The surface that this binder covered ran along an exposed strand edge, with a greasy patch of tryptophan, phenylalanine and isoleucine to one side and a cluster of lysines and arginines to the other. It belonged to a PemK/MazF family toxin from Methylocystaceae.

Target: MTRYAPGDVVVVPFPYSDRFAEKRRPALVVSNDEVMSAGFLWLVMITTAQNSGMEQDIIIEDLSAAGLSRPSIVRPVKIANVEPSRIVRRAGRLGAEQAEAVFAAVRSFIGRDRPKPRKGAS

Starting binder: DDDDDDDDDSPEEQARMPGIAIFYFERTDGDNRARVFYRARGEVRSRDFSFDSASDAPYALLRATRALLR

Folding the sequences together gives this model.
């Protein structure tokens, strides 16, 4: 079993919308060993900076370390849950400072550190 | 060119891949809520989940995803 760590940039195949081919896309690993022990990996998708338009998008600064050739952003509002066997390869890693920024953004959507009040008013 | 990324970034399109689920987080104030897109019986479907505790959300999402992708 290939192990992937948070901060790794990986390549994942996705189907084209109108044909029988796959489009390979970069993604950032944000999941810990507990997710992998459950048989999954959580990925935040990476897309071209030309598609930036969401406030939480994070611009990737060191493209070479991440194994990327085009200006790219990380979009933490959407997470893909995949089996590790779907990964084609590891392309690189995100720099530690940017990885921490993405993890903080993901935590704000998934794992806040306080219980949210629940109120069934009706 | 080959910059059709917005169409490929659709949760519905991404969930068409077997064994994948897409968590989409809503940005509502004070809300721990996710919409999960998944494939079942050859179709892409979605479900909304709300969580009482953010610290429980990762485990609840893992459990739900295993059930949804069976």
């Amino acid at each position: 079993m290939t192990r992937y760590a948070p901060g790794d940039v990986v390549v994942v195949p996705f189907p084209y919308s109108d044909r029988f081919a796959e489009k390979r896309r970069p993604a950032l690993v944000v999941s810990n060993d507990e997710v992998m022990s459950a048989g999954f990996l959580w990925l935040v998708m990476i897309t071209t900076a030309q598609n930036s338009g969401m406030e939480q998008d994070i611009i990737i600064e060191d493209l070479s370390a991440a194994g990327l050739s085009r200006p790219s952003i990380v979009r933490p509002v959407k997470i893909a849950n995949v089996e590790p066997s779907r990964i084609v390869r590891r392309a690189g890693r995100l720099g530690a400072e940017q990885a921490e920024a993405v993890f903080a953004a993901v935590r704000s959507f998934i794992g806040r550190d306080r219980p949210k009040p629940r109120k069934g008013a009706s | 060119d080959d910059d059709d990324d917005d169409d490929d970034d659709s949760p519905e399109e991404q969930a068409r891949m077997p064994g994948i689920a897409i968590f989409y987080f809503e940005r509502t104030d004070g809300d721990n809520r996710a919409r999960v897109f998944y494939r079942a019986r050859g179709e892409v479907r979605s479900r909304d989940f709300s969580f009482d505790s953010a610290s429980d959300a990762p485990y609840a999402l893992l459990r739900a995803t295993r059930a949804l992708l069976r």

This 70-residue minibinder began with an acidic tail and laid its first strand along that edge. Nothing was measured in a lab: the structures were computed, and each effect was judged from the predicted interface. Every variant was compared with the template, the best design so far. Edited residues always belong to the binder, and the residues they touch to the target.

## Variant 1: Positions 25 and 27

We begin on the binder's first strand, with Phe25 to Tyr and Arg27 to Trp. Phe25 had packed against Ile79, Phe109 and Ile110, while Arg27 had formed a salt bridge with Glu55. The pair was predicted to be damaging, and the binder could not be placed reliably. A hydroxyl in a greasy site or the missing charge could have been responsible.

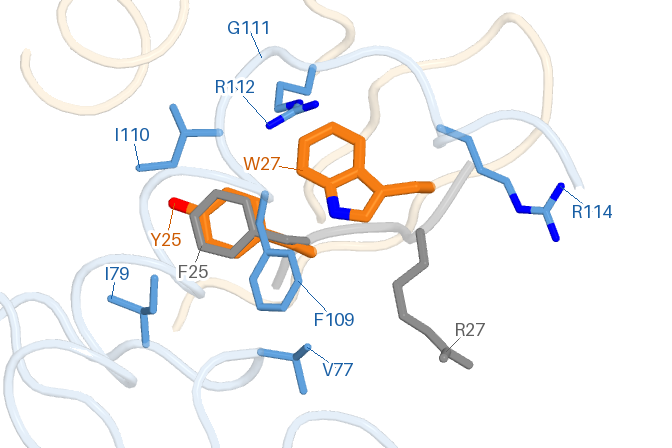
Phe25 to Tyr and Arg27 to Trp near the target's Ile79, Phe109 and Ile110, with old side chains gray, new ones orange and target residues blue. Each close-up shows one of several predicted models, with close polar atoms joined by dashes; the text goes by what most predictions agree on, which may be fewer bonds.

## Variant 2: Positions 62 and 66

On the second helix came Leu62 to Phe and Arg66 to Met. The leucine had touched Val35, Ala38, Phe40 and Trp42, and the arginine Phe40. These edits were predicted to be tolerated, with no gain. The pose shifted, and Phe62 found no steady partner. Met66 still touched Phe40, suggesting that this contact needed no charge.

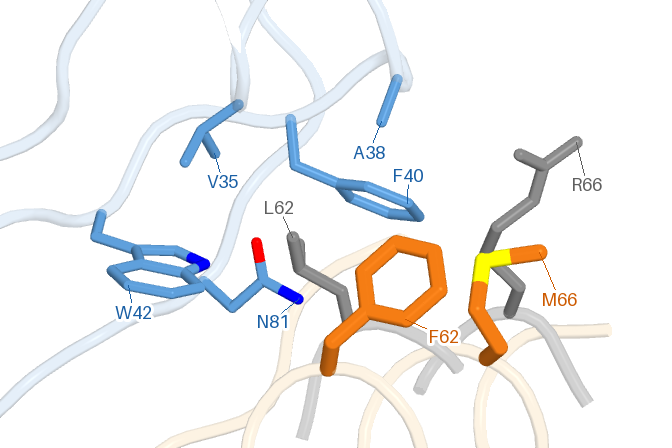
Leu62 to Phe and Arg66 to Met beside the target's Val35, Ala38, Phe40 and Trp42.

## Variant 3: Position 22

Ile22 to Val shortened a strand residue that had rested on Lys78 and Ala80. The prediction was severely damaging, leaving no dependable model of the complex. Valine is just one carbon smaller, so close packing here probably mattered.

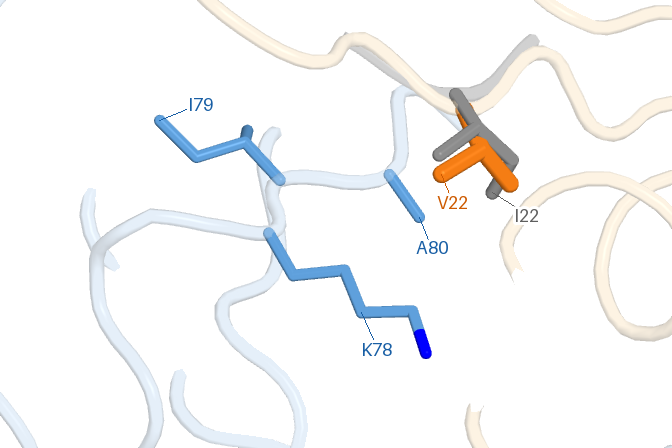
Ile22 to Val beside the target's Lys78, Ile79 and Ala80.

## Variant 4: Positions 3 and 59

Asp3 to Asn changed a tail residue without a steady partner, and Tyr59 to Ile removed a helix residue's hydrogen bond to Glu34. The combination was predicted to be tolerated, and the template stayed. Asn3 grazed Arg70, and Ile59 packed on Glu34 as the tyrosine had, so that hydrogen bond appeared dispensable.

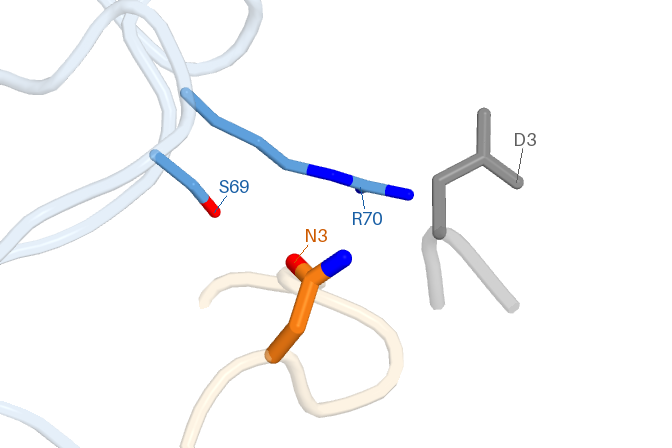
Asp3 to Asn near the target's Ser69 and Arg70, with the old binder laid onto the new pose.

## Variant 5: Position 58

Pro58 to Leu replaced a ring that had sat against Trp42 and Ile110, near the start of the second helix. It was predicted to be damaging, and the pose became uncertain. Leucine may have been too bulky for the space.

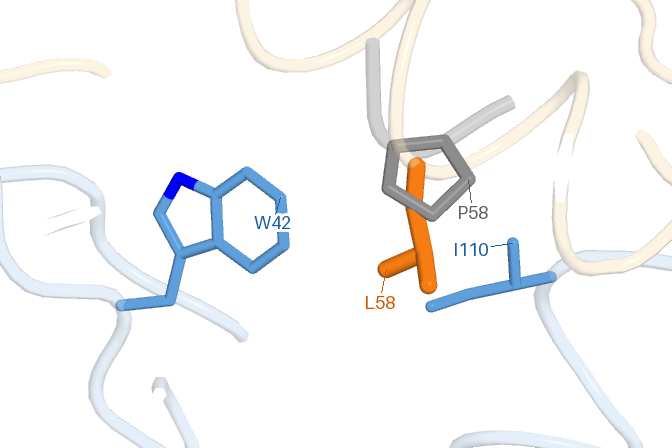
Pro58 to Leu against the target's Trp42 and Ile110.

## Variant 6: Positions 14, 19 and 28

Gln14 to Val, Gly19 to His and Thr28 to Glu came together. Gln14, in the first helix, had packed on Phe14 and hydrogen-bonded to Lys78; Gly19 had brushed Asn81 and Val82; Thr28 had no steady partner. The set was predicted to be heavily damaging, with no credible docking. Valine suits helices poorly and loops often need glycine's flexibility, but neither cause was isolated.

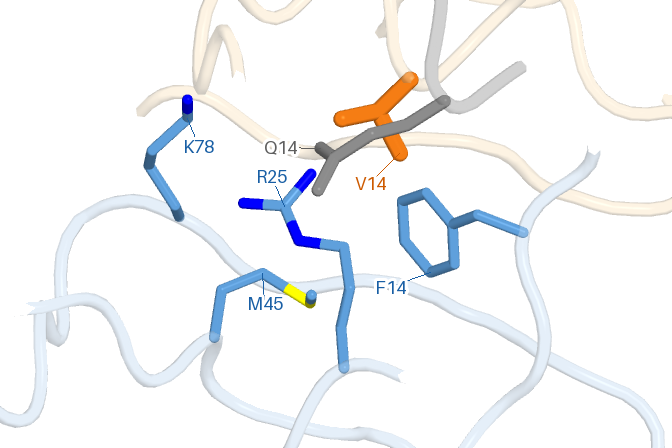
Gln14 to Val near the target's Phe14, Met45 and Lys78.

## Variant 7: Position 25

Phe25 to Leu exchanged the ring lying on Ile79, Phe109 and Ile110 for a smaller hydrophobic group. This was predicted to be advantageous, and it became the template. Leu25 kept the backbone hydrogen bond to Val77 and packed on Val77, Phe109 and Ile110. The binder's Arg27 and Asn32 gained hydrogen bonds to the target's Ser108, as though less bulk let the surfaces settle together.

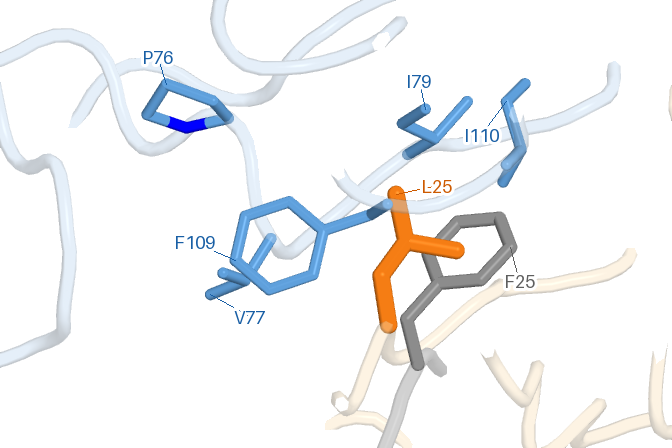
Phe25 to Leu among the target's Val77, Ile79, Phe109 and Ile110.

## Variant 8: Positions 9, 58 and 62

Next were Asp9 to Gln, Pro58 to Leu and Leu62 to Phe. Asp9 had made a salt bridge with Arg25, Pro58 had touched Trp42, and Leu62 had touched Val35 and Ala38. Together they were predicted to be severely damaging, and no trustworthy pose emerged. Leu58 had already hurt alone, and losing the salt bridge may have added to that.

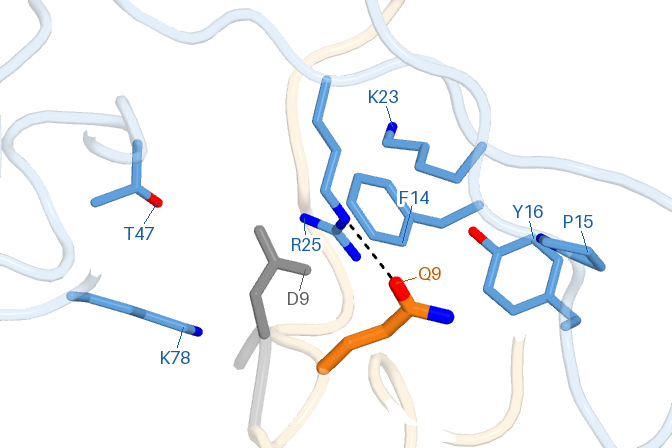
Asp9 to Gln near the target's Lys23, Arg25 and Lys78.

## Variant 9: Positions 23 and 55

Phe23 to Glu altered a strand residue packed on Trp42, Ile79 and Asn81, while Ser55 to Asn altered a loop residue skimming Arg112. The outcome was predicted to be very damaging, with the binder's position unresolved. Putting a charge into a largely hydrophobic site was the likelier cause.

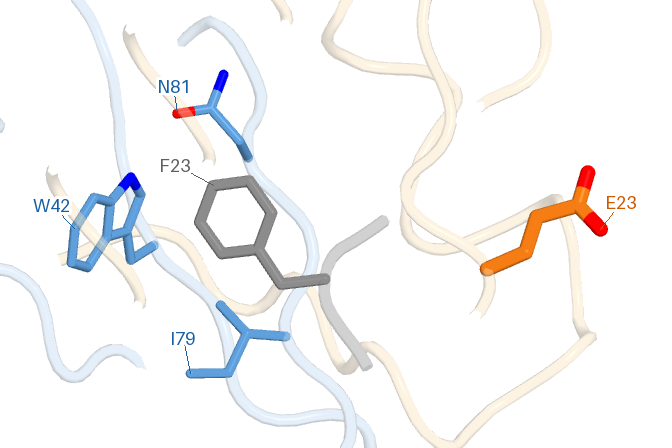
Phe23 to Glu near the target's Trp42, Ile79 and Asn81, with the variant laid onto the earlier pose.

## Variant 10: Positions 9 and 18

Asp9 to Tyr removed the charge paired with Arg25, and Pro18 to His changed a loop residue whose backbone had bonded to Arg86. These were predicted to be strongly damaging, yielding no convincing complex. Both variants lacking Asp9 had fared badly, hinting that its charge mattered, though each carried other edits.

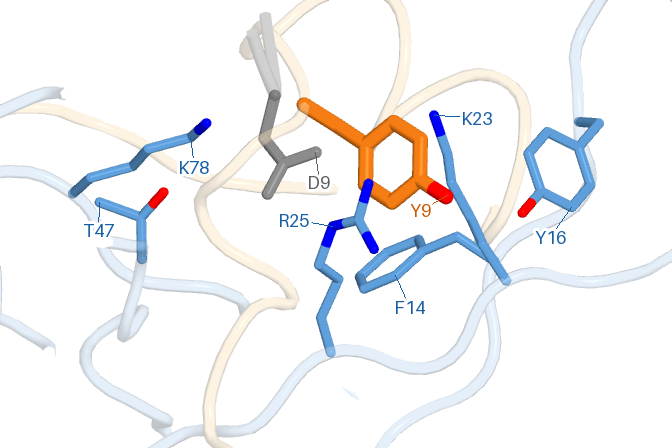
Asp9 to Tyr near the target's Lys23, Arg25 and Lys78, with the variant laid onto the earlier pose.

## Variant 11: Positions 3 and 5

Asp3 to Phe and Asp5 to Pro replaced two tail residues that had lacked steady contacts. The pair was predicted to be advantageous and was carried forward. Phe3 nestled against Val11, Arg24, Arg25, Pro26 and Leu68, and the backbone of Pro5 bonded to Arg25. The binder's Asp2 gained salt bridges to the target's Arg24 and Arg89. A hydrophobic anchor and a stiffer backbone plausibly held the tail in place together.

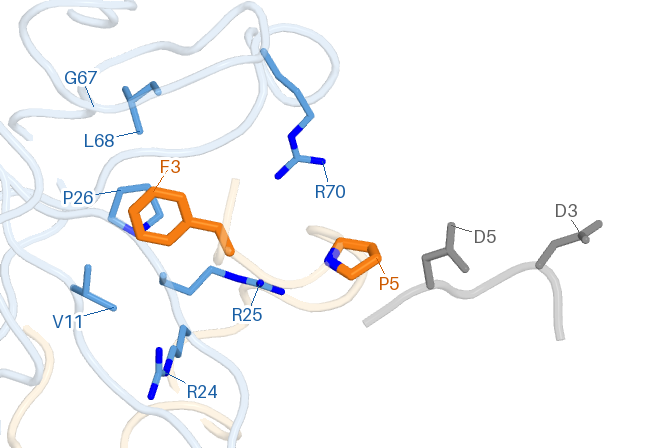
Asp3 to Phe and Asp5 to Pro near the target's Val11, Arg24, Pro26 and Leu68, with the old binder laid onto the new pose.

## Variant 12: Positions 14 and 59

Gln14 to Leu was paired with Tyr59 to Arg. The glutamine had touched Phe14 and bonded to Lys78, and the tyrosine had leaned on Glu34. The prediction was damaging. Leu14 kept only the Phe14 contact, Arg59 made a salt bridge with Glu34, and the tail lost some contacts. The new salt bridge did not outweigh the cost, whose source was unclear.

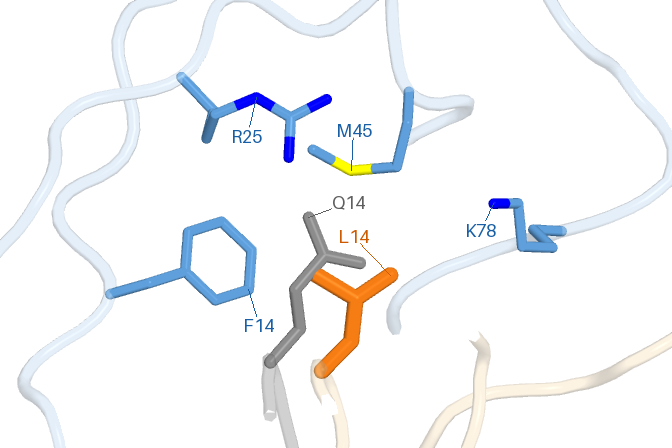
Gln14 to Leu beside the target's Phe14, Met45 and Lys78.

## Variant 13: Positions 4 and 25

Here the edits were Asp4 to Val and Leu25 to Ala. Asp4 had hydrogen-bonded to Tyr16, Arg24 and Arg25, and Leu25 had packed on Val77, Ile79, Phe109 and Ile110. This variant was predicted to be severely damaging and could not be docked with confidence. Alanine probably left the hydrophobic site underfilled, although valine also removed polar contacts.

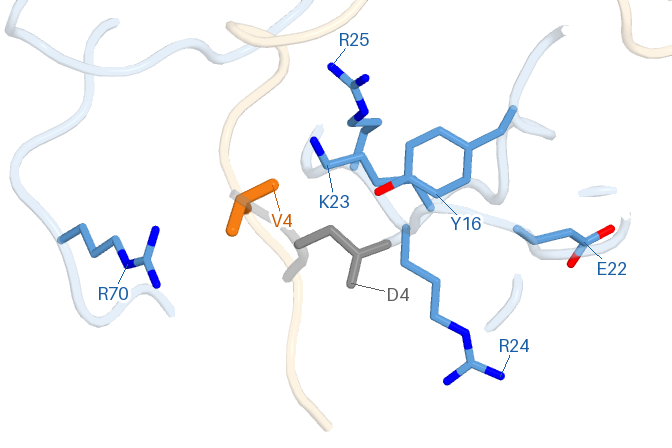
Asp4 to Val near the target's Tyr16, Lys23, Arg24 and Arg25.

## Variant 14: Positions 6 and 59

Asp6 to Ala accompanied Tyr59 to Arg. Asp6 had a salt bridge with Arg25 and hydrogen bonds to Thr47 and Thr48, while Tyr59 lay on Glu34. The two were predicted to be damaging. Ala6 only grazed those partners, the binder's Asp2 lost its salt bridges, and Arg59 again paired with Glu34. A loosened tail could explain this, but Arg59 had now appeared in two setbacks.

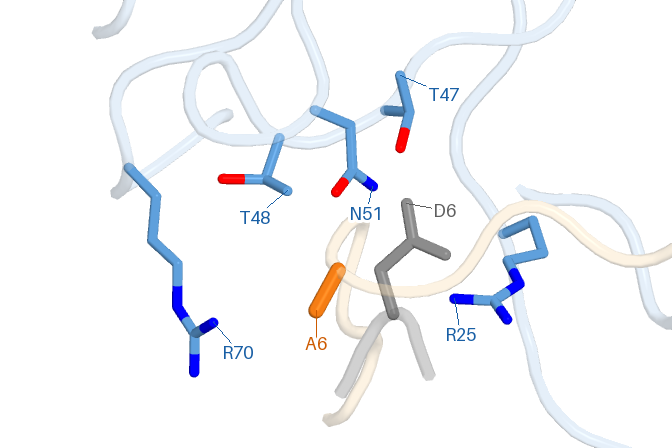
Asp6 to Ala near the target's Arg25, Thr47 and Thr48.

## Variant 15: Positions 14 and 57

Gln14 to Leu returned, this time with Ala57 to Pro. Gln14 had contacted Phe14 and Lys78, and Ala57 had touched Ile110. The combination was predicted to be advantageous and became the template. Leu14 and Pro57 retained the hydrophobic contacts, and the binder's Asp8 paired with the target's Lys78. Proline may have steadied the start of the second helix. Leu14's share was unknown, but the result cast further suspicion on Arg59 in variant 12.

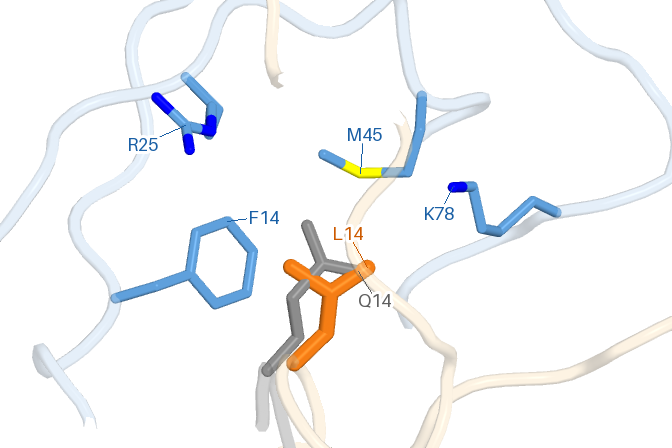
Gln14 to Leu near the target's Phe14, Arg25, Met45 and Lys78.

## Variant 16: Position 27

Arg27 to Ile removed a strand side chain that had paired with Glu55, bonded to Ser108 and packed on Phe109. This single edit was predicted to be highly damaging, and no reliable pose remained. Arginine's reach and polar tip were apparently needed, consistent with the setback involving tryptophan here.

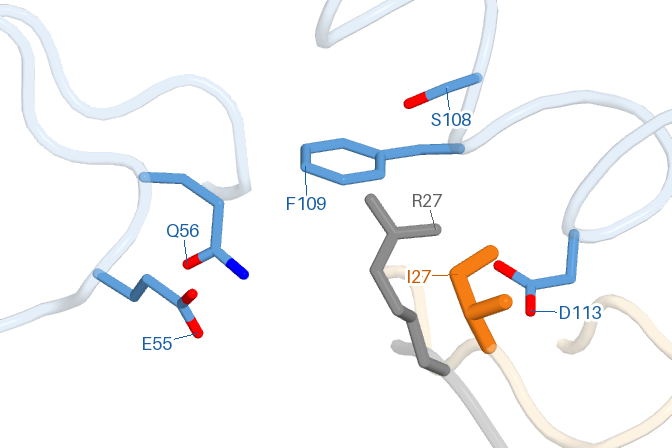
Arg27 to Ile near the target's Glu55, Ser108 and Phe109.

## Variant 17: Positions 26 and 58

Glu26 to Tyr changed a strand residue just brushing Phe109, and Pro58 to Ala changed the one on Trp42 and Ile110. Predicted to be advantageous, both edits entered the template. Tyr26 remained peripheral, while Ala58 kept Trp42 and made a backbone hydrogen bond to Ile110. Alanine has the amide hydrogen that proline lacks, without leucine's bulk, making it the likelier contributor, though it was not tested alone.

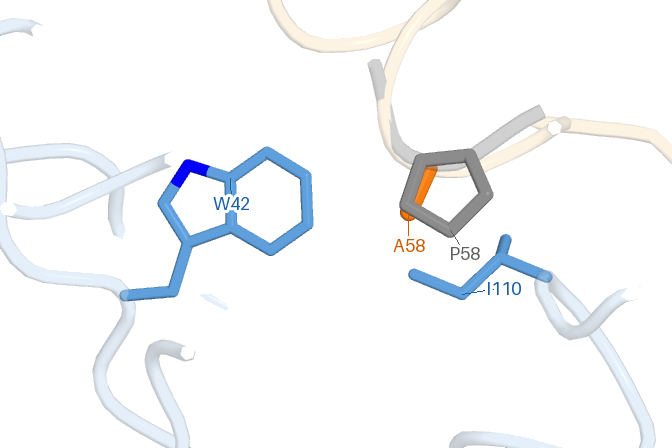
Pro58 to Ala against the target's Trp42 and Ile110.

## Variant 18: Position 4

Asp4 to Gln lengthened and neutralized a tail residue whose backbone had paired with Arg24. It was predicted to be tolerated, leaving the template unchanged. Gln4 instead contacted Gly67, Leu68, Ser69 and Arg70, apparently trading one polar foothold for another.

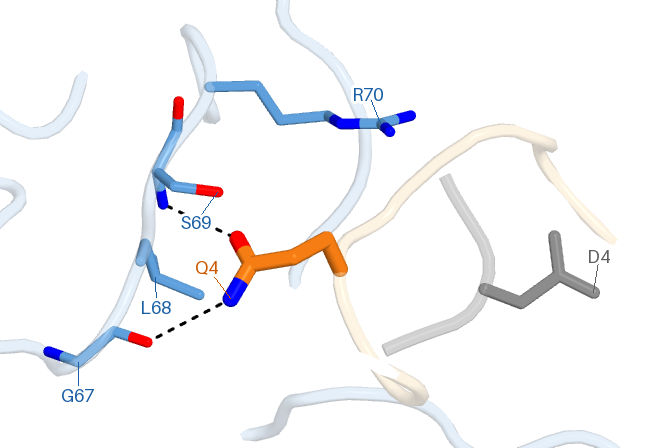
Asp4 to Gln near the target's Gly67, Leu68, Ser69 and Arg70, with the old binder laid onto the new pose.

## Variant 19: Positions 17, 20 and 32

Met17 to Ala, Ile20 to Thr and Asn32 to Arg were made together. Met17 had packed on Phe14 and Pro15, and Ile20 on Phe14, Val82 and Arg86; Asn32, on the second strand, had bonded to the backbone of Ser108 and Phe109. The trio was predicted to be advantageous and was kept. Arg32 packed on Phe109 and reached the backbone of Gly111, while Ala17 and Thr20 made lighter contact than their predecessors. The contacts did not clearly explain the gain.

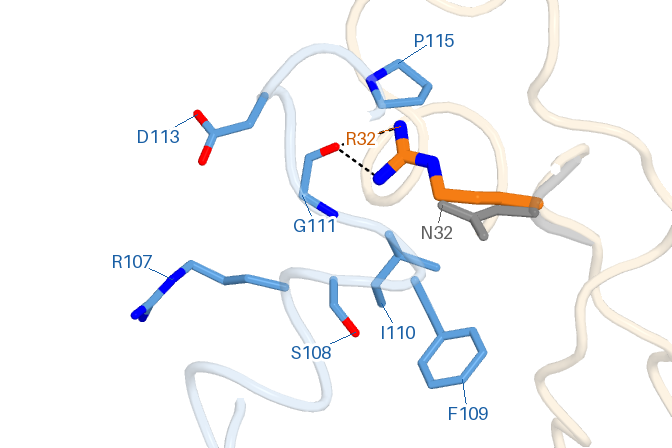
Asn32 to Arg near the target's Ser108, Phe109 and Gly111.

That variant was the best overall, with a confidently modelled interface predicted to be far better than the starting one. It combined the edits of variants 7, 11, 15, 17 and 19.

Final binder: DDFDPDDDDSPEELARAPGTAIFYLYRTDGDRRARVFYRARGEVRSRDFSFDSASDPAYALLRATRALLR

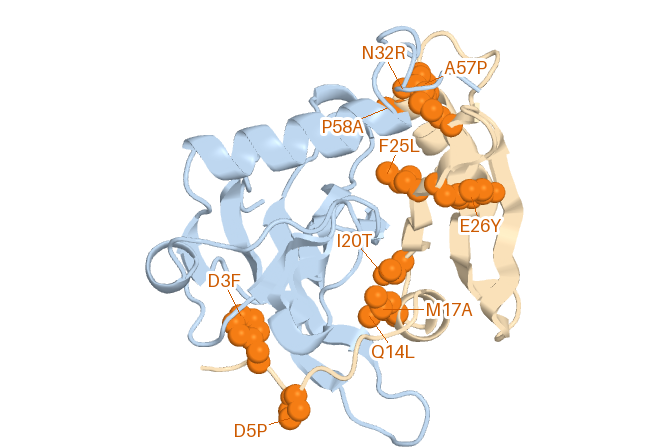
The final complex, with the target pale blue, the binder pale orange and side chains that differ from the start as orange spheres.

So what did this target want? The predictions favored a binder strand paired with the target's Val77, Ile79 and Asn81, carrying well-fitted hydrophobic side chains: isoleucine at 22, phenylalanine at 23 and leucine at 25. They favored arginine at binder position 27, reaching toward the target's Ser108 and Phe109. Against the target's Trp42 and Ile110, the preferred helix began with proline at 57 and a small alanine at 58. In the tail, the favored pattern was phenylalanine at 3 and proline at 5, with aspartates at 2, 6 and 9 facing the target's basic cluster.

In the binder, the predictions argued most directly against valine at 22, isoleucine at 27 and leucine at 58. From combined edits, and so less certainly, they also discouraged a charge at 23, alanine at 25, arginine at 59 and the loss of aspartate at 6 or 9.